Mutating an antibody Fv against a YdhG-like protein

The target, a YdhG-like domain-containing protein from Actinomycetes: MNPEVQTLLARQSPAVAETAWRAVGLILELYPDAVVTVDGGDIGFGSGTGYRGLVFVLSPHTSWVTLGLANGATLPDPSGLLQGKGKVHRHVKLHTPSDVDRPALRAVMGEALARQA

The starting antibody Fv: VH: EVKLVESGGGLVQPGGSLTLSCATSGFTIEDYPMYWVRQTPEKRLEWVAYIEPDGDDIYYSDAVKGRFTISRDNAKNTLFLQMSRLKSEDTAVYYCARKSPSMLEYWGQGTSVTVSS VL: DVVMTQTPLSLPVSLGDQASISCRSSQSDDDPGMFKGEHWYLQKPGQSPKLLIYKESYIFSGVPDRFSGSGSGTDFTLKISRVEAEDLGVYFCSQSDGWGFATFGGGTKLEIK

Co-folded model of the target and the binder:
Amino acid sequence: MNPEVQTLLARQSPAVAETAWRAVGLILELYPDAVVTVDGGDIGFGSGTGYRGLVFVLSPHTSWVTLGLANGATLPDPSGLLQGKGKVHRHVKLHTPSDVDRPALRAVMGEALARQA
Amino acid sequence: EVKLVESGGGLVQPGGSLTLSCATSGFTIEDYPMYWVRQTPEKRLEWVAYIEPDGDDIYYSDAVKGRFTISRDNAKNTLFLQMSRLKSEDTAVYYCARKSPSMLEYWGQGTSVTVSS
Amino acid sequence: DVVMTQTPLSLPVSLGDQASISCRSSQSDDDPGMFKGEHWYLQKPGQSPKLLIYKESYIFSGVPDRFSGSGSGTDFTLKISRVEAEDLGVYFCSQSDGWGFATFGGGTKLEIK
């Protein structure tokens, strides 16, 4: 496991850390070859270093974890799961580990990976 | 070590032009979103322009839209701000900064621009 | 558009005092339409702003633990438990929305009375 991810998540409350680790597990299951970048309290998952080719971001907050989808605005979202007002980015706020386990979330994340160039 | 150094500021007459540079080291500039932020003589901080990784998604504040152009030279790890039709209200210290999705973590030292008759 | 309102604008202190600075945002940090967090910066005289606290309460690397942040929704607070001389300067609160732009409060000058 990336030691910078461990360091970042060790700073979180137990509840936020549990949700964040569950989300890391899901991302790496779906995207085992992700290049992982830890920067400024955020964890990027993409095809390149830093935020180049970014697909997912995990951003821990005081009482939730935001899962960002870097090109989420173009994704089909039949369950209405994605939030955000930006031109290209969308996100989902995860408050508990069970929010990570939602089949609709896995489906939209799979579509994000299928569409990456 | 992440380092950002601005240059190119100076005294210019209203209606004039300047190009600011930000030399970076310790990271690959194309991998990160990059910002120009300015600080007015009243010490207020205002964002100016933002460029995403991979080059084509650019935003400007309303105060500078149409007059300023942000760009970068990835081979030289350098960010630019081309300023034209300068007004007295553009007088400020201009900082370049590197942003995560959450925050402006790294700032340069700033370069001073004075627009005065 | 997000507006960040800081109070007070000037905070005169004696060394060793507790200090408290407030910031109010026009938009909630838990708004489901917004990917954002609230942050605090210190600008010491002659320097660029430096990050102190990010995402409401996380202390940035190298920042002394006498600094703490709290708050949620629209109301946020920075506290300094025992002010030291190196803490003097201007404090800014800020919010940013994911990969979008950042907004800043108007600043609070912490100075010796």

The site spans strand residues including Asp39, Asp42, Val57, Ser59 and His91, and loops bearing Gln12, Tyr51, Arg52, His61 and His89. Antibody residues are marked heavy or light and numbered sequentially along each chain; unmarked residues are the target's. None of these antibodies has been made or tested, so structures and binding effects are all predictions. Each mutant is compared with the parent sequence, the best design so far.

Mutant 1. Heavy Tyr59 to Phe and heavy Tyr106 to Val. The first tyrosine has no stable contact; the second grazes Asp39. Is this mutant predicted to bind more strongly? Result: No, far more weakly. Heavy Phe59 brushes Val88, heavy Val106 makes no lasting contact, and the pose shifts, breaking the salt bridge from heavy Arg98 to Asp39. The tyrosines may help support the binding loops.

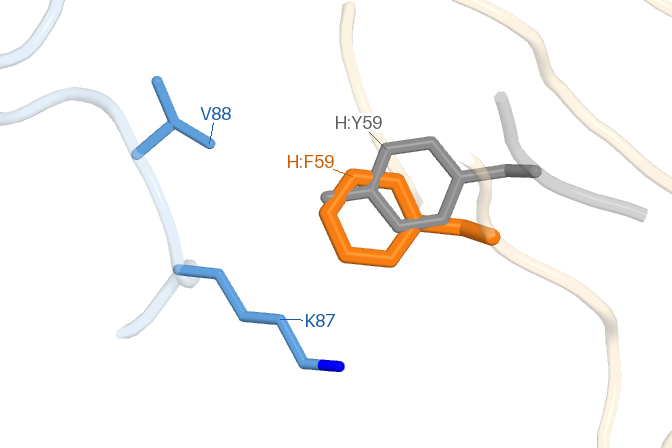
Heavy Tyr59 to Phe near Lys87 and Val88, with the old side chain gray, the new one orange and target residues blue. Throughout, dashed lines are the polar contacts of just the one model drawn; a bond that most other predictions lack is treated as absent in the text.

Mutant 2. Heavy Glu30 to Leu and light Pro32 to Asp. The glutamate forms a salt bridge with Arg52; the proline rests against Gln83 and hydrogen-bonds through its backbone to His91. How would predicted binding shift? Result: It would likely weaken greatly. Heavy Leu30 loses contact and light Asp32 only grazes Lys85. The pose shifts, and heavy Asp31 also releases Arg52. Lost charge pairing and a looser CDR-L1 are both plausible causes.

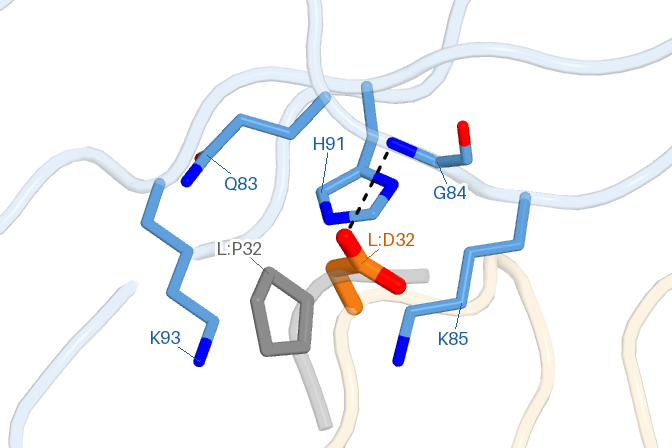
Light Pro32 to Asp near Gln83, Lys85 and His91, with the old binder overlaid on the new pose.

Mutant 3. Light Asp30 to Leu and light Trp99 to Phe. The aspartate skims Trp64 and Lys93; the tryptophan lies against Leu54 and His89. Is any binding penalty expected? Result: Yes, a penalty. Light Leu30 gains a backbone hydrogen bond to Lys93 as light Asp29 loses one. Light Phe99 keeps His89 but misses Leu54, suggesting that the smaller ring covers too little surface.

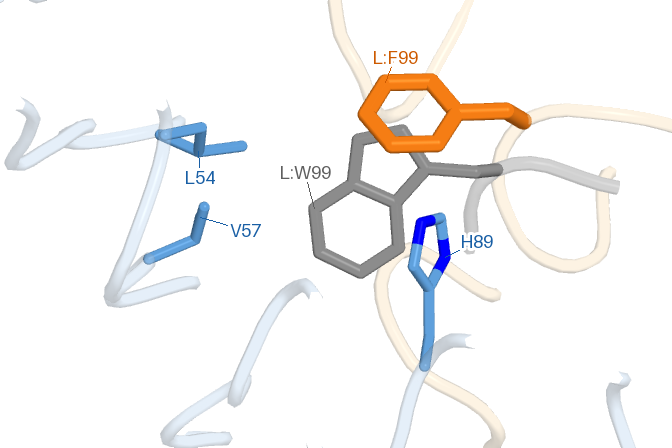
Light Trp99 to Phe beside Leu54, Val57 and His89.

Mutant 4. Light Asp29 to Trp and light Met34 to Gln. The aspartate's backbone hydrogen-bonds to Lys93; the methionine brushes His91 and Lys93. Is computed binding increased, decreased or unchanged? Result: Greatly decreased. Light Trp29 finds no stable partner, and light Phe35 leaves Thr66. Light Gln34 meets His89 and His91, with a backbone hydrogen bond to the latter, so the contacts alone hardly explain so large a drop.

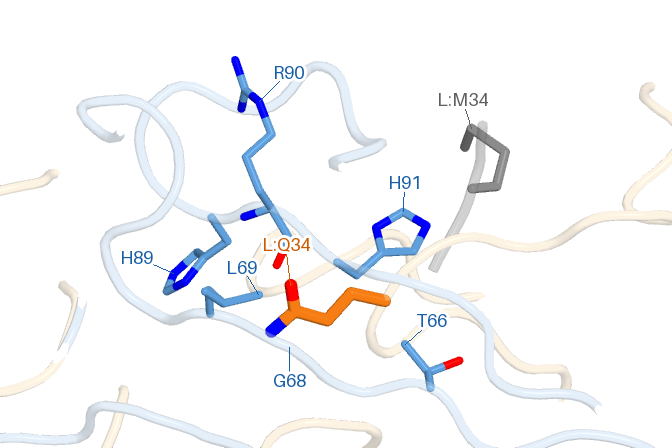
Light Met34 to Gln near His89 and His91, with the old binder overlaid on the new pose.

Mutant 5. Light Gly37 to Arg and light Tyr54 to His. The glycine grazes His61; the tyrosine, a framework residue, leans on Gly41. Is this a predicted gain-of-binding mutant? Result: No, it loses heavily. The complex cannot be modelled reliably, so its contacts are unknown. Arginine may crowd the space near His61, or histidine may cover Gly41 poorly.

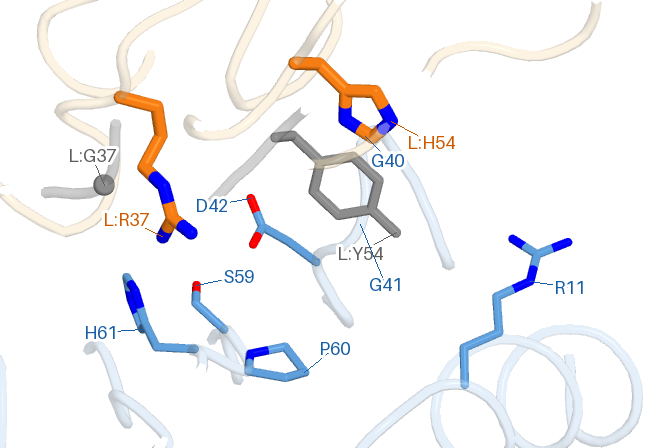
Light Tyr54 to His and light Gly37 to Arg around Gly41, Asp42 and His61.

Mutant 6. Heavy Tyr59 to Leu and heavy Arg98 to Lys. The tyrosine has no lasting contact; the arginine pairs with Asp39. Do these mutations weaken or strengthen modelled binding? Result: They weaken it. Heavy Lys98 keeps the salt bridge and heavy Leu59 stays out of contact, but heavy Pro53 leaves Tyr51 and heavy Pro101 leaves Val57. Either mutation may subtly reshape the loops despite the conserved charge.

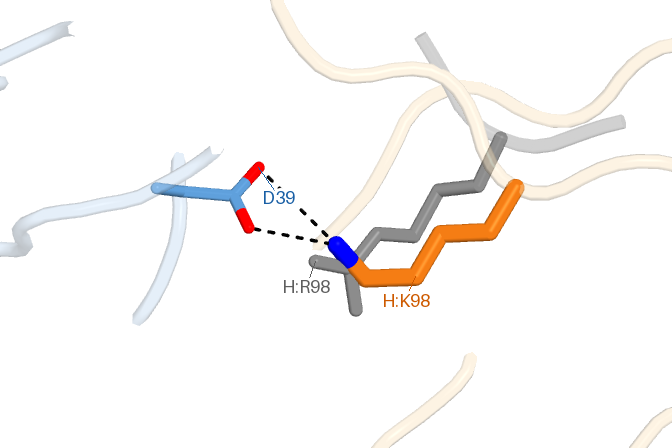
Heavy Arg98 to Lys opposite Asp39.

Mutant 7. Heavy Glu30 to Ser and light Phe35 to Asn. The glutamate pairs with Arg52; the phenylalanine covers Thr66, Gly68 and His91. Is this mutant a stronger binder in the prediction? Result: No, a much weaker one. No trustworthy pose emerges. Removing a salt bridge and an aromatic contact together probably loosens separate parts of the interface.

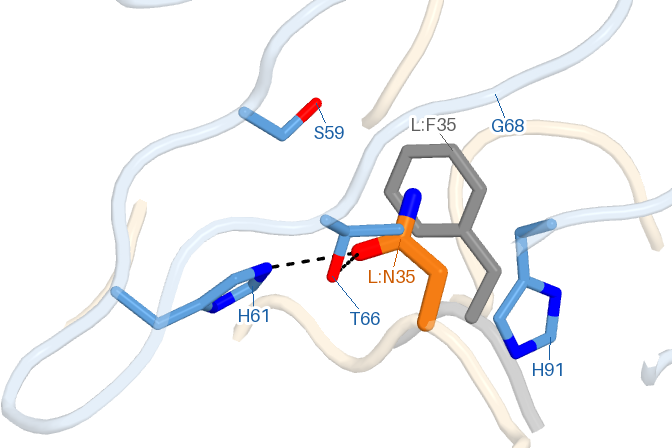
Light Phe35 to Asn near Thr66, Gly68 and His91.

Mutant 8. Heavy Arg98 to Asn and light Gly37 to Gln. The arginine pairs with Asp39; the glycine skims His61. How would modelled binding shift? Result: It would likely fall sharply. The binder's placement is uncertain. Asparagine cannot form the salt bridge, and this mutant shares with mutant 5 a side chain at light 37, where there may be no room.

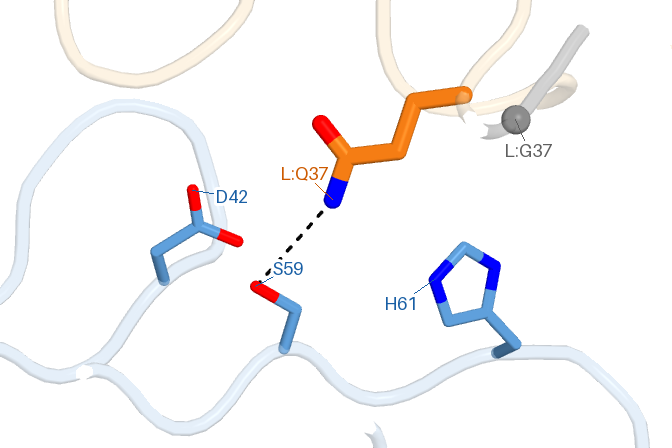
Light Gly37 to Gln near Asp42, Ser59 and His61.

Mutant 9. Heavy Glu52 to Thr and light Tyr58 to Asn. The glutamate brushes His89; the tyrosine lies against Gln12 and His61, hydrogen-bonding to Gln12 and the His61 backbone. Is there a predicted binding penalty? Result: Yes, a large one. The model settles on no dependable pose. Asparagine probably cannot span the tyrosine's contacts, though the heavy mutation may contribute.

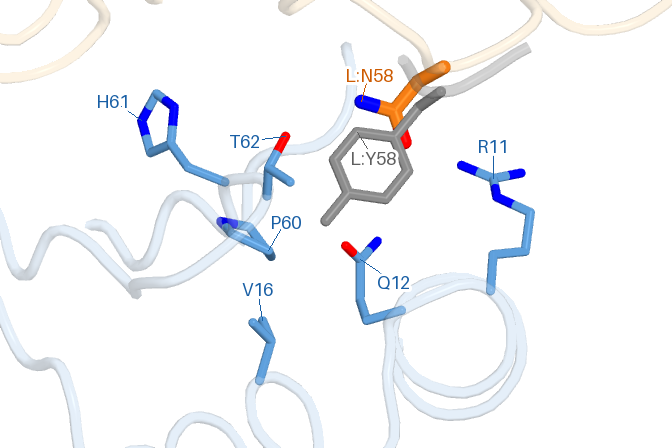
Light Tyr58 to Asn near Gln12, His61 and Thr62.

Mutant 10. Light Met34 to Trp and light Glu56 to Ser. The methionine grazes His91 and Lys93, the glutamate His61 and Thr62. Does predicted binding rise, fall or hold? Result: It falls steeply. Light Ser56 has no stable contact. Light Trp34 lies against Thr37, Asp39, Asp42, Gly44 and Val57, but in a different pose, so these contacts probably replace the original fit rather than add to it.

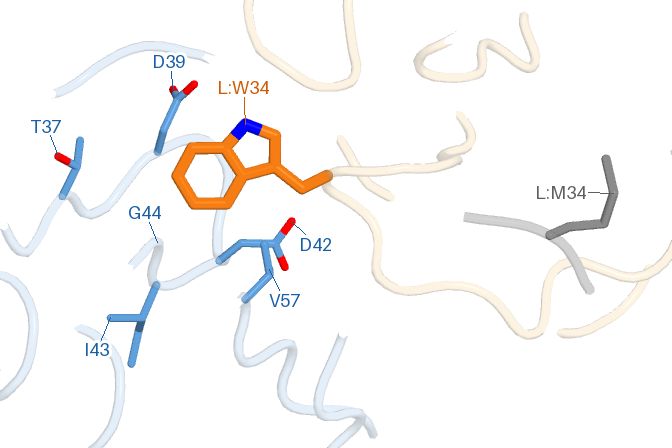
Light Met34 to Trp near Thr37, Asp42 and Val57, with the old binder overlaid on the new pose.

Mutant 11. Light Phe35 to Asn and light Tyr58 to Phe. The phenylalanine covers Thr66, Gly68 and His91; the tyrosine grips Gln12 and His61. Should this count as a predicted gain of binding? Result: No, it loses binding. Light Asn35 retains Thr66 and His91 but not Gly68. Light Phe58 only rests against Gln12, without hydrogen bonds. Both the missing ring and the missing hydroxyl may matter.

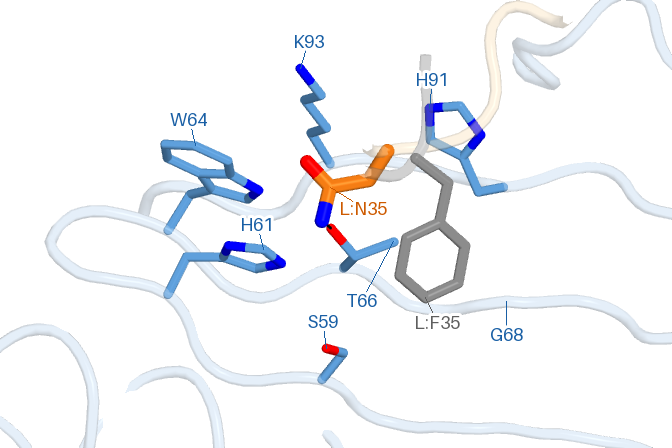
Light Phe35 to Asn beside Thr66, Gly68 and His91.

Mutant 12. Light Gly33 to Asp and light Gly98 to Leu. The first glycine skims Gly84, Lys85 and His91; the second has no stable contact. Do the mutations weaken or strengthen predicted binding? Result: They strengthen it, and both enter the parent sequence. Light Asp33 settles against Lys85, and light Leu98 brushes Val57, Gly68, His89 and Arg90. Heavy Asp31 loses its salt bridge to Arg52. Charge complementarity, nonpolar contact or stiffer loops could outweigh that loss.

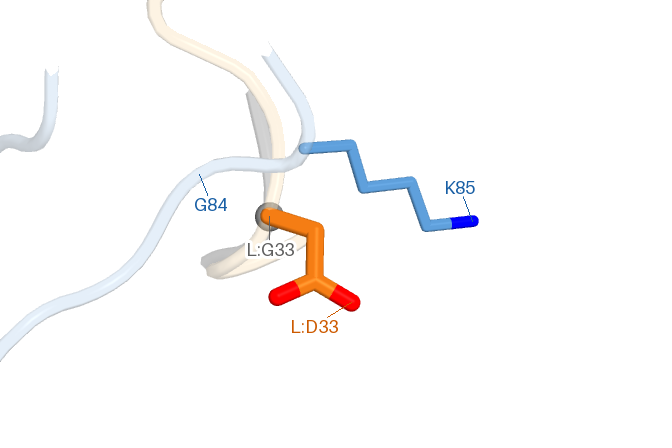
Light Gly33 to Asp beside Gly84 and Lys85.

Mutant 13. Heavy Pro101 to Phe and light Glu56 to Asp. The proline sits against Asp42, Tyr51 and Val57; the glutamate grazes His61, Thr62 and Trp64. Is this mutant expected to bind more strongly? Result: Yes, and both mutations join the parent sequence. Heavy Phe101 keeps the proline's partners, adds Thr37, Asp39, Gly44, Gly50 and Leu54, and hydrogen-bonds through its backbone to Tyr51. The pose shifts, and heavy Asp31 regains its salt bridge to Arg52. Light Asp56 makes no lasting contact, so a ring filling a hollow is the likelier explanation, though neither mutation is tried alone.

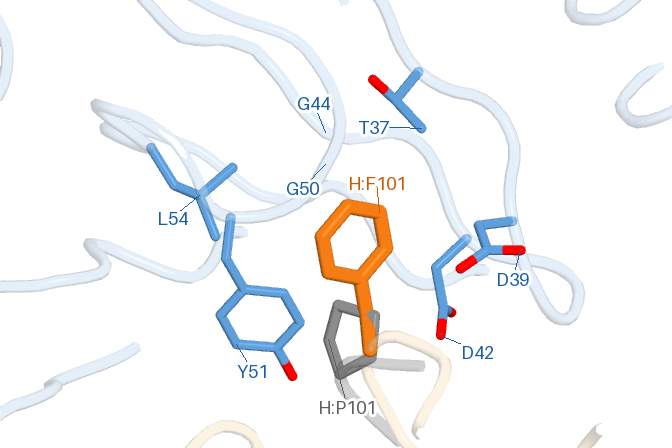
Heavy Pro101 to Phe among Thr37, Asp42, Tyr51 and Leu54.

Mutant 14. Heavy Met103 to Leu and light Asp29 to Glu. The methionine rests against Gly40; the aspartate now has no stable contact. How would computed binding shift? Result: Probably very little, and the parent sequence stays. Heavy Leu103 keeps Gly40, while light Glu29 reaches Trp64 and forms a backbone hydrogen bond to Lys93. Both mutations preserve the side chain's character, and gains and losses elsewhere appear to cancel.

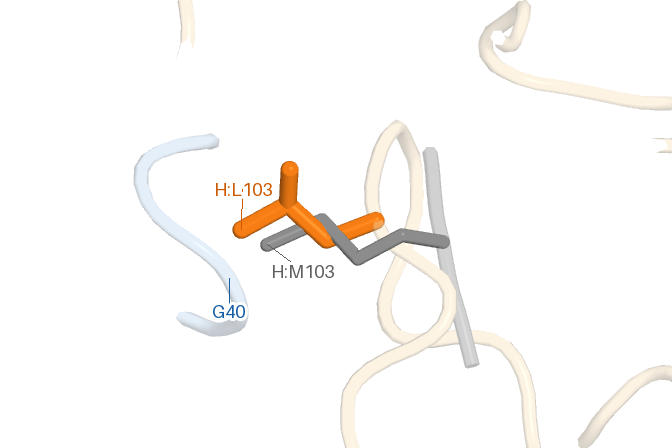
Heavy Met103 to Leu against Gly40.

Mutant 15. Light Lys55 to Arg and light Tyr58 to Asp. The lysine pairs with Asp42, touches His61, and hydrogen-bonds to Ser59 and the Gly41 and Pro60 backbones. The tyrosine lies against His61, hydrogen-bonding to Gln12 and the backbone from Pro60 to Thr62. Is any binding penalty predicted? Result: Yes, a penalty. Light Arg55 keeps the salt bridge but loses Gly41 and Ser59, and light Asp58 merely brushes Pro60. The thinner hydrogen-bond network is a likely cause.

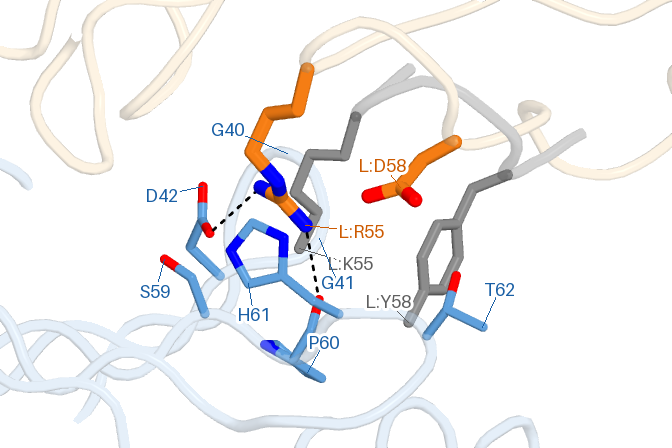
Light Lys55 to Arg and light Tyr58 to Asp near Asp42, Ser59, Pro60 and His61.

The best design is mutant 13, which carries heavy Pro101 to Phe, light Gly33 to Asp, light Glu56 to Asp and light Gly98 to Leu. It is predicted to bind far better than the starting Fv, with a confidently modelled interface.

Its sequence: VH: EVKLVESGGGLVQPGGSLTLSCATSGFTIEDYPMYWVRQTPEKRLEWVAYIEPDGDDIYYSDAVKGRFTISRDNAKNTLFLQMSRLKSEDTAVYYCARKSFSMLEYWGQGTSVTVSS VL: DVVMTQTPLSLPVSLGDQASISCRSSQSDDDPDMFKGEHWYLQKPGQSPKLLIYKDSYIFSGVPDRFSGSGSGTDFTLKISRVEAEDLGVYFCSQSDLWGFATFGGGTKLEIK

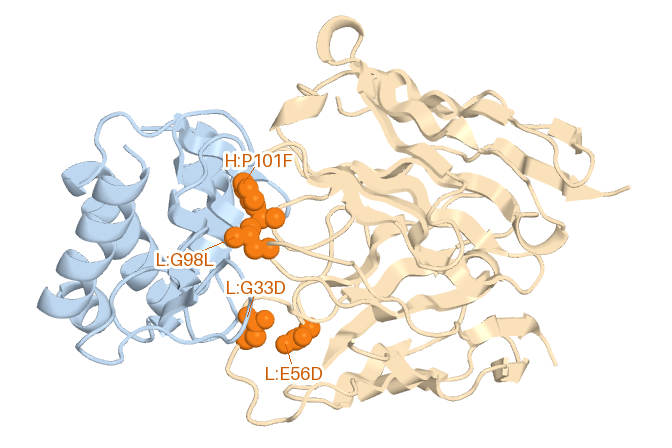
The final complex, target pale blue and binder pale orange, with side chains that differ from the start as orange spheres.

What does this target want from a binder? The mutations come in pairs, so individual preferences remain inferences. The predictions favor large nonpolar side chains around Tyr51 and Val57: an aromatic ring at heavy 101, leucine at light 98 and tryptophan at light 99, the last two also reaching His89. They favor keeping light Phe35, which ends up against Val57 and Ser59.

Around that core, they favor matched charges and hydrogen bonds: acids at heavy 30 and 31 for Arg52, arginine at heavy 98 for Asp39, lysine at light 55 for Asp42, and tyrosine at light 58 for Gln12 and the Pro60 to Thr62 backbone. Leucine appears tolerated at heavy 103, as does glutamate at light 29.

The predictions argue against shrinking the contacting aromatics, removing those charges, adding bulk at light 37 or putting tryptophan at light 29 or 34. Even residues with little target contact, such as heavy Tyr59 and light Met34, appear best left alone.